# Shaping a minibinder for a Spirosoma nucleotidyltransferase

The target is a nucleotidyltransferase family protein from Spirosoma, or possibly one domain of it: MLMLTFDTKGILLPGVHWLTWQEVYNNFGYNQYRRNLLFGMMIGLNSLKQVGCQEVYIDGSFATQKQLPGDFDICYEDSTMDFDQLEIIDPTILSFENLRAAQKGKYGGEFFPMTAVAAPPDITYFEFFQIDKNTGDPKGIVGLKLATT

The starting design is a 63-residue minibinder: MTSEEARKALNEVIELFRRARESGGKDFDSDLAADLLKKLAESPNISEFDRELVDFIAEPLSE

Here is the predicted structure of the unmutated complex.
């Protein structure tokens, strides 16, 4: 079982830390609040997998030692996905209106294409979540493979 | 079960648990959920990731 390394502030060391779903549960699902977030995360991950998504990145305050993160943030590798099919099976995951209110209502967290622009001029979500907003320092994120057998 | 049947069963059981959570347990067909989880657990045609999700769904919610 892989256990993550955090710095003295509870932040993951820079880089992508690859975990299985069970390892995500073991490292981050240690209270009921977090397990409820993981359930909502699962709903979105299942939709992404069905349309060809092969990996995602769990980031934001969920991917820290914060006891009660407000939600979760996922950015996903979008280059292999069938977005027409995704719109059919789970249109909510493609809703970005009203600060992603529909996503928050359905999943309890947010899903972003990793290459979409998060901040001007061209900072992608993948880059954005690897920077600690309080210090500007690099920080780590969690990678999760969704590949089918 | 076939891979397509397993995918549909996984989708159905996730939806059952989602509706149960939204209704405070009032909208939950527990017999169907148990049957789907058992069939998924016995299926040779689901991915390792999908098996991990089945195990996660099958965990009892703590009080």
């Amino acid at each position: 079982m892989l256990m993550l390394t955090f710095d003295t502030k509870g932040i993951l060391l820079p880089g992508v830390h690859w975990l299985t779903w069970q390892e995500v549960y073991n490292n981050f699902g240690y209270n009921q609040y977090r397990r409820n977030l993981l359930f909502g995360m699962m709903i979105g991950l299942n939709s992404l997998k069905q349309v060809g998504c092969q990996e995602v990145y769990i980031d934001g305050s969920f991917a820290t030692q914060k006891q009660l993160p407000g939600d979760f943030d996922i950015c996903y590798e979008d280059s292999t996905m069938d977005f027409d099919q995704l719109e059919i099976i789970d249109p909510t995951i493609l809703s970005f209106e009203n600060l992603r209110a529909a996503q928050k209502g359905k999943y309890g967290g947010e899903f972003f294409p990793m290459t979409a622009v998060a901040a001007p001029p061209d900072i992608t979500y993948f880059e954005f979540f690897q920077i600690d907003k309080n210090t500007g320092d690099p920080k780590g994120i969690v990678g999760l493979k969704l590949a089918t057998t | 079960m076939t891979s397509e049947e397993a995918r549909k069963a996984l989708n159905e059981v996730i939806e059952l648990f989602r509706r149960a959570r939204e209704s405070g347990g009032k909208d939950f067909d527990s017999d169907l959920a148990a049957d789907l989880l058992k069939k998924l657990a016995e299926s040779p045609n689901i991915s390792e990731f999908d098996r991990e999700l089945v195990d996660f769904i099958a965990e009892p919610l703590s009080e």

The site is mostly helical. Target Trp21, Tyr25, Leu38, Phe39 and Met42 form a hydrophobic patch, bordered by polar Asn46, Lys49 and Gln50. The binder's third helix lays Leu53, Phe56 and Ile57 on the patch, while its first helix adds nonpolar contacts and hydrogen bonds. All structures and effects on binding here are computed predictions, not measurements.

Each candidate is made from, and compared with, the best design so far. Replacements are carried forward only where stated.

## The third helix and the hydrophobic patch

What happens when F56V and I57F shift an aromatic ring one position along the third helix?

Result: The candidate ranks far lower. Binder Phe56 ordinarily spans the patch, while Ile57 touches target Met42. The variant has no reliable placement, so its contacts are unknown, but valine probably cannot cover the same surface.

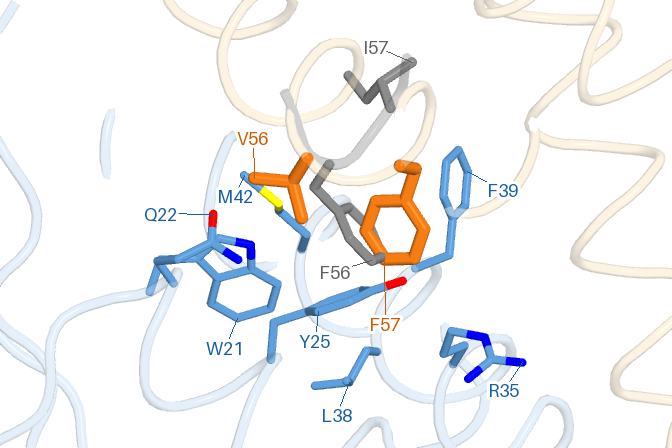
F56V and I57F near target Trp21, Phe39 and Met42, with old side chains gray, new ones orange and target residues blue. Dashes in these pictures mark polar contacts in a single prediction; the text follows the consensus of the predictions, so the two can differ.

How about larger aromatics, L53Y and F56W?

Result: A large predicted loss follows, with no dependable bound arrangement. Both original side chains meet target Trp21 and Met42. The larger pair may crowd that shared surface, though neither replacement is tested alone.

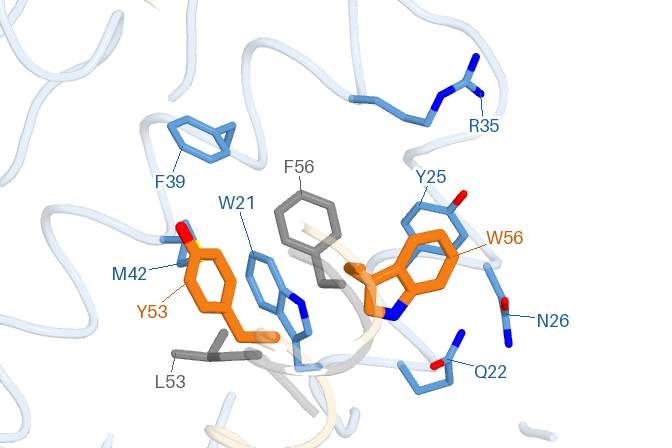
L53Y and F56W overlaid on the earlier pose, near target Trp21, Tyr25 and Met42.

What if F56W is paired with E52D?

Result: This is computed to be strongly unfavorable, and the binder's position becomes uncertain. Binder Glu52 hydrogen-bonds to target Thr20 and the backbone of Gln22, which a shorter aspartate might not reach. Tryptophan, shared with the previous candidate, is also suspect.

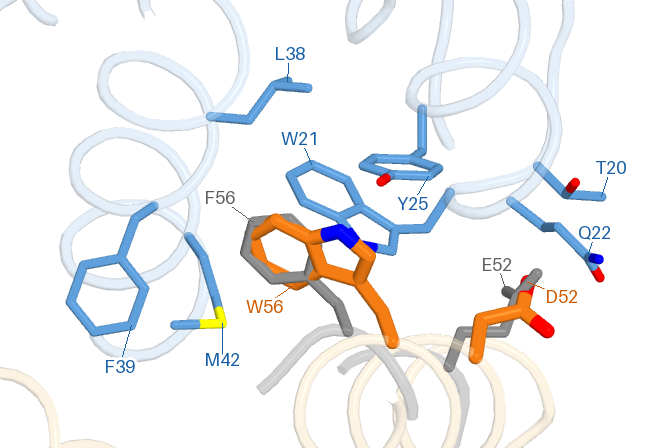
E52D and F56W beside target Thr20, Trp21 and Gln22.

How do E52V and F56M fare?

Result: They rank much lower, with no trustworthy docking. Valine lacks the hydrogen-bonding side chain of binder Glu52, and methionine trades the flat face of Phe56 for a flexible chain. Either could matter.

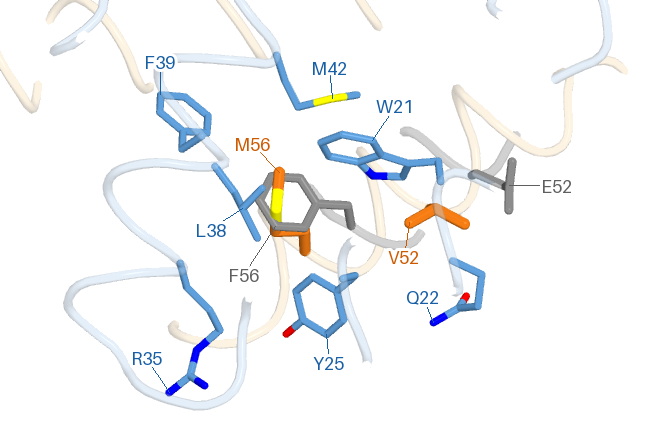
E52V and F56M near target Trp21, Tyr25 and Phe39.

What about L10Q in the first helix, with E52L?

Result: The predicted effect is strongly negative, and the complex is unresolved. Binder Leu10 only grazes target Asn46, so glutamine might instead disturb the binder's own packing. Leucine at 52 also cannot make glutamate's hydrogen bonds.

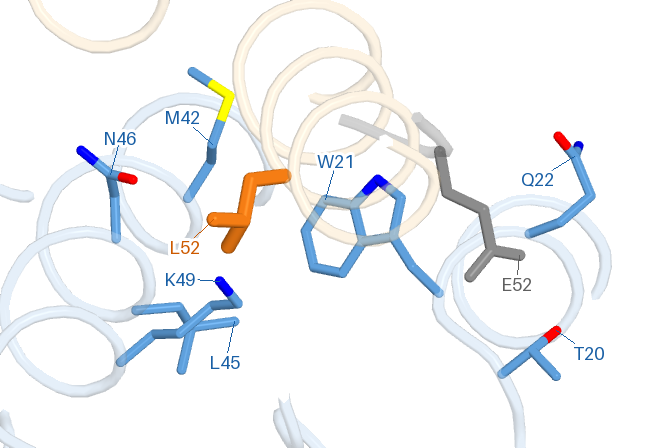
E52L overlaid on the earlier pose, near target Thr20, Trp21 and Gln22.

## The start of the third helix

Suppose phenylalanine and leucine trade places, through F49L and L53F?

Result: The swap is predicted to stabilize the complex, and both replacements are carried forward. Binder Phe49 touches target Trp21, Leu45, Lys49, Leu144 and Leu146, whereas Leu49 keeps only the last. Binder Phe53, however, retains target Trp21 and Met42 and adds Leu45, Asn46 and Lys49. Nearby, binder Glu52 shifts its hydrogen bonding to the backbone of target Trp21. The ring may be more useful at this central position.

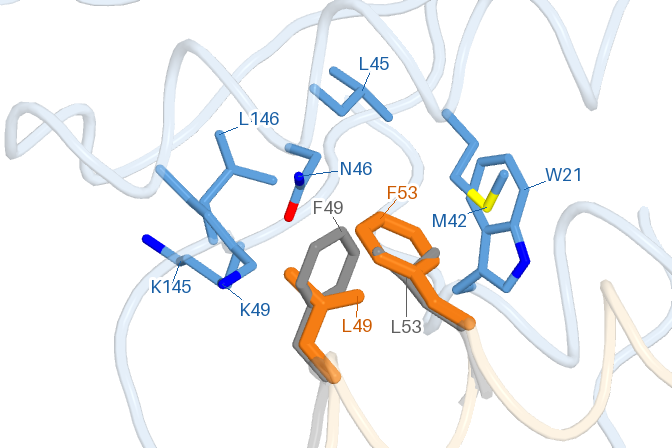
F49L and L53F among target Trp21, Met42, Leu45 and Leu146.

What does reversing one half, L49F, do alongside E63Q at the binder's tail?

Result: The ranking is essentially unchanged. Binder Phe49 regains target Lys49 and Leu144, and position 63 makes no lasting contact either way. That points to L53F as the likelier source of the preceding gain.

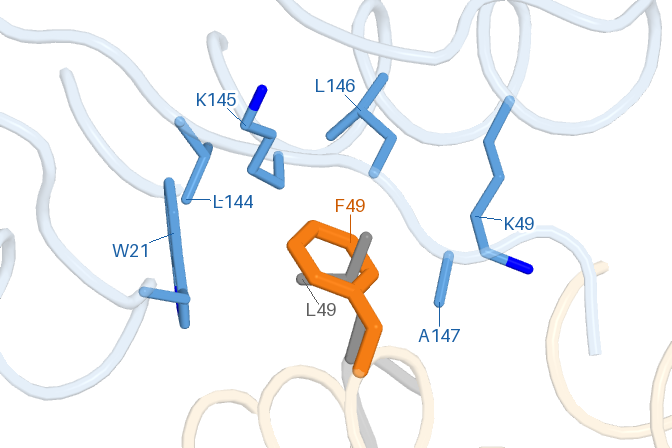
L49F beside target Lys49, Leu144 and Leu146.

What follows from D50L with F53P?

Result: The pair is predicted to destabilize the complex greatly, leaving no credible placement. Leucine cannot form the salt bridge between binder Asp50 and target Lys49. Proline removes the ring at 53 and, lacking a backbone NH, may distort the helix.

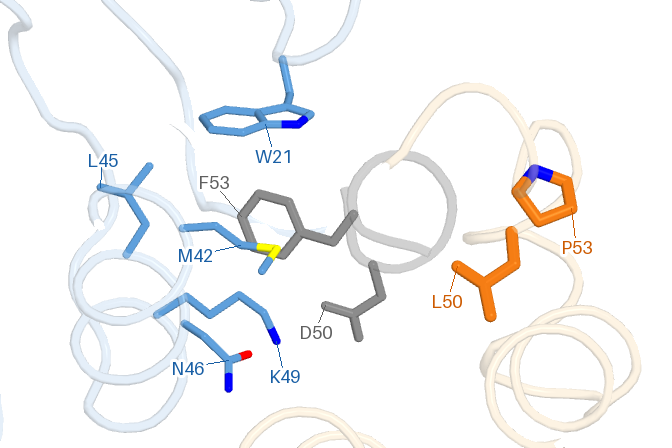
D50L and F53P overlaid on the earlier pose, near target Trp21, Met42 and Lys49.

And if two glutamates become alanines, E48A and E52A?

Result: The predicted effect is about neutral. Binder position 48 has no persistent partner, and Ala52 still touches target Trp21 despite losing the hydrogen bond. That bond appears dispensable here, suggesting that earlier losses involving position 52 owe more to the accompanying replacements.

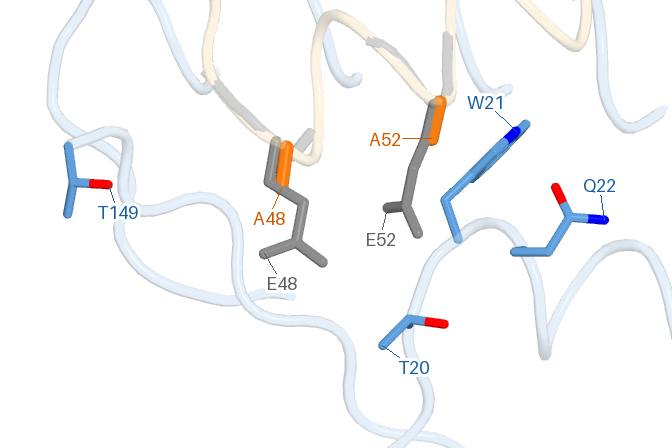
E48A and E52A with target Thr20, Trp21 and Gln22.

## The first helix and its neighbors across the interface

How does the binder respond to R21I and E48Q?

Result: It ranks far lower. Binder Ile21 still rests against target Phe39 but loses arginine's hydrogen bond and packing with target Asn36. Since position 48 stays out of contact and has already tolerated alanine, losing the arginine is the probable cause.

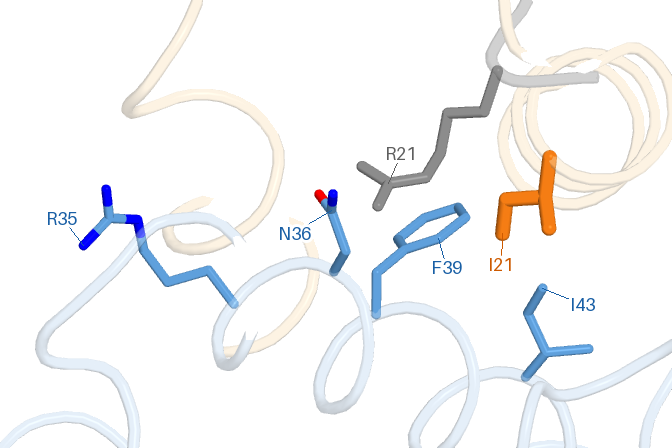
R21I near target Asn36 and Phe39.

What do the polar replacements F17Q and I57E bring?

Result: The predicted loss is large, and no clear binding mode emerges. Binder Phe17 and Ile57 cover target Phe39 and Met42, respectively. Burying an amide or a charge there would likely cost hydration without supplying a polar partner.

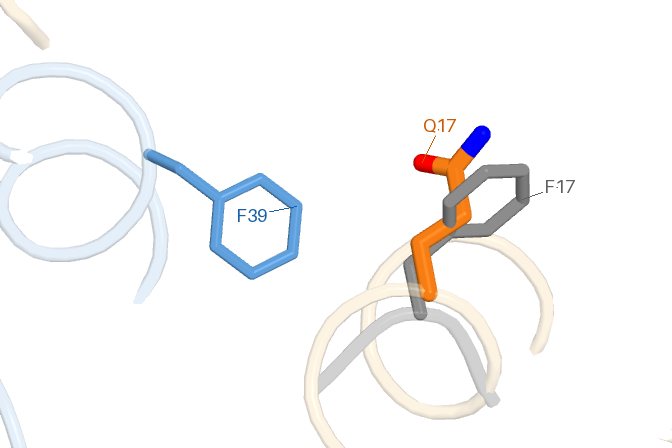
F17Q overlaid on the earlier pose, beside target Phe39.

Where does N11S with D50Y rank?

Result: Much lower, with an uncertain bound structure. Binder Asn11 hydrogen-bonds to target Asn46 and Gln50, and serine may be too short for both. Tyrosine meanwhile removes the charge facing target Lys49.

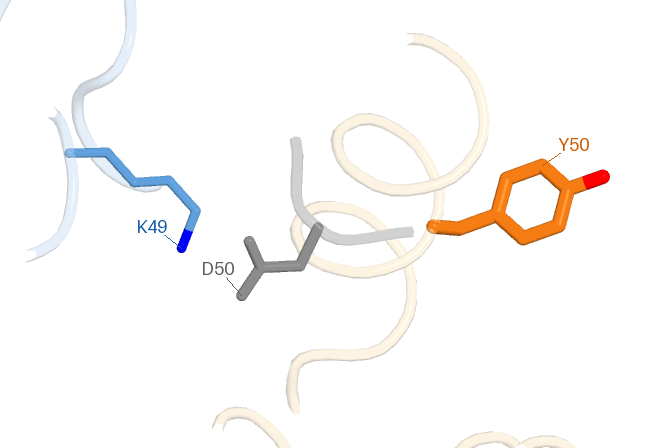
D50Y overlaid on the earlier pose, beside target Lys49.

What if D50Y comes with I57V instead?

Result: This too is computed to be highly unfavorable, and the binder cannot be placed reliably. Every candidate replacing binder Asp50 fares badly, consistent with a useful salt bridge. None isolates it, however, and here valine also trims a side chain facing target Met42.

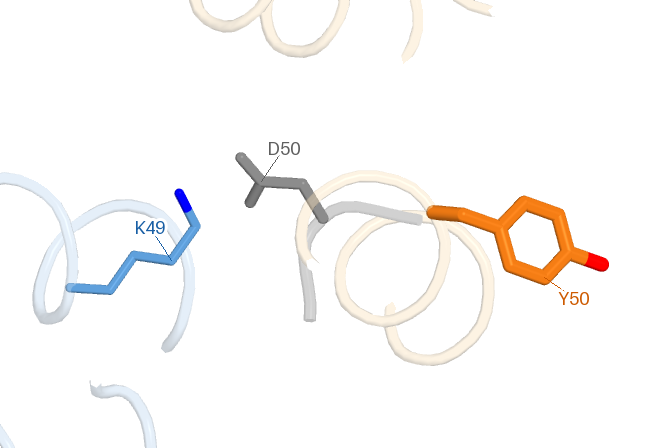
D50Y and target Lys49, with the variant superimposed on the earlier pose.

What is the effect of F17M with E63D?

Result: A predicted gain, and both join the best design so far. Binder Met17 touches target Phe39 just as phenylalanine does, and Asp63 has no steady partner. The contacts do not explain the improvement.

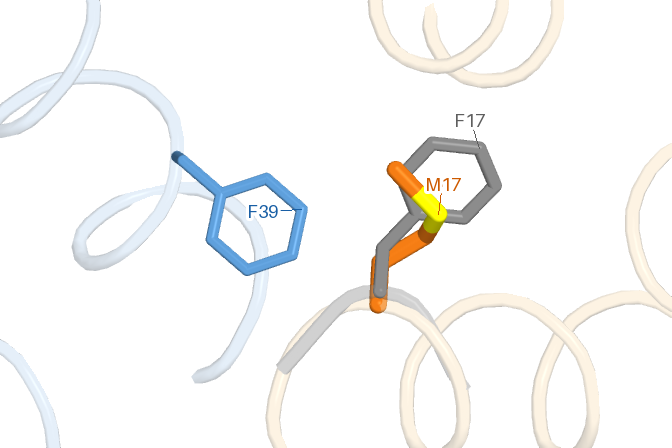
F17M beside target Phe39.

## Around target Phe39 and Met42

How do R21E and F56M behave together?

Result: Their predicted effect is sharply negative, with no settled binding geometry. Binder Arg21 and Phe56 both touch target Phe39, and the arginine also hydrogen-bonds to target Asn36. Reversing one's charge while removing the other's ring may undermine this region from both sides.

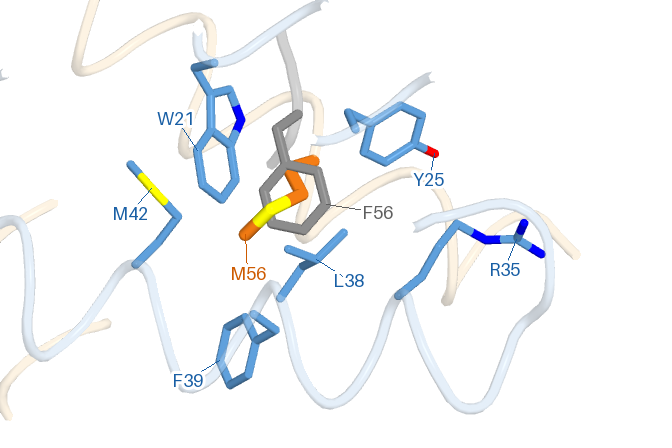
F56M among target Trp21, Tyr25, Phe39 and Met42.

And F56M with I57L?

Result: The candidate ranks lower, though the drop is smaller. Binder Met56 keeps most of the patch but loses target Phe39, which binder Leu57 now reaches. Binder Phe53 also loses target Leu45. Methionine can apparently occupy the site, so the larger losses with F56M may depend on its companions or the surrounding sequence.

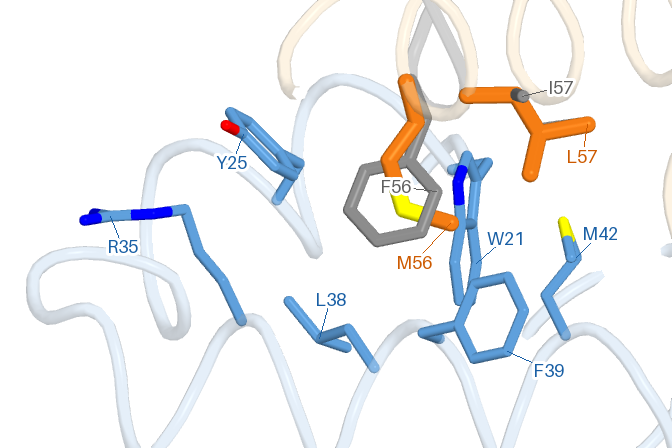
F56M and I57L near target Trp21, Phe39 and Met42.

What about small hydroxyl side chains, I14S and I57T?

Result: They are predicted to destabilize the complex severely, and its arrangement is unclear. Both binder isoleucines lie against target Met42, with Ile14 also touching target Asn46. Serine and threonine probably leave that methionine poorly covered.

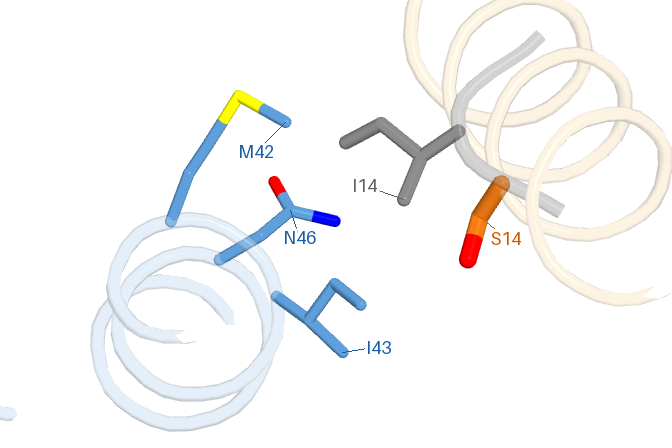
I14S overlaid on the earlier pose, near target Met42, Ile43 and Asn46.

## The two ends of the third helix

What happens with S47D in the loop before this helix and P60I near its far end?

Result: The candidate ranks higher, and both replacements are kept. Binder Ser47 only brushes target Thr148, whereas Asp47 rests against it and forms a salt bridge with target Lys49. Binder Pro60 has no steady contact, but Ile60 reaches target Arg35 and Phe39.

Elsewhere, binder Arg7 gains a hydrogen bond to target Asn46 while approaching the like charge of target Lys49. Binder Leu49 picks up that lysine, and binder Phe53 loses both it and target Leu45. Either replacement, or both, could supply the net gain.

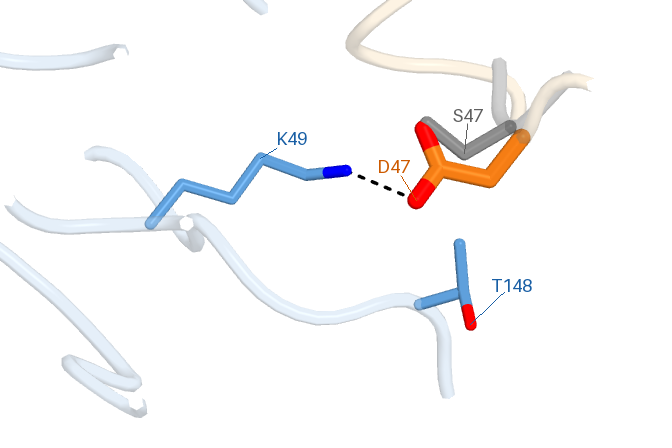
S47D beside target Lys49 and Thr148.

## The whole interface

The best design overall carries F17M, S47D, F49L, L53F, P60I and E63D, and ranks far above the start: MTSEEARKALNEVIELMRRARESGGKDFDSDLAADLLKKLAESPNIDELDREFVDFIAEILSD

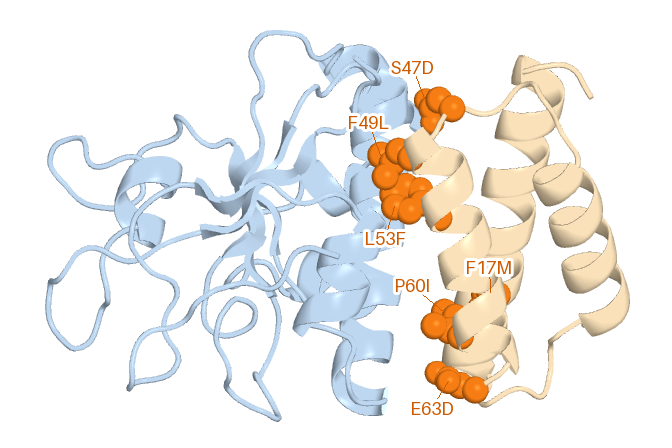
The final complex, with the target pale blue, the binder pale orange and side chains that differ from the start as orange spheres.

The predictions favor a hydrophobic center. Binder Phe53 and Phe56 cover target Trp21 and Met42, supported by isoleucines at binder positions 14 and 57. Nonpolar side chains at 17 and 60, here methionine and isoleucine, extend the coverage of target Phe39.

Around that center, they favor matched polar groups: binder Arg21 for target Asn36, binder Asn11 for target Asn46 and Gln50, and aspartates at binder 47 and 50 for target Lys49. In the final model, binder Asp63 also pairs with target Arg35. Binder positions 48, 49, 52 and 63 appear to tolerate some variation.

The predictions disfavor polar replacements in the hydrophobic center, proline at 53, valine, methionine or tryptophan at 56, and removal of binder Arg21 or Asp50. Because every candidate changes two residues, these preferences for single positions remain inferences.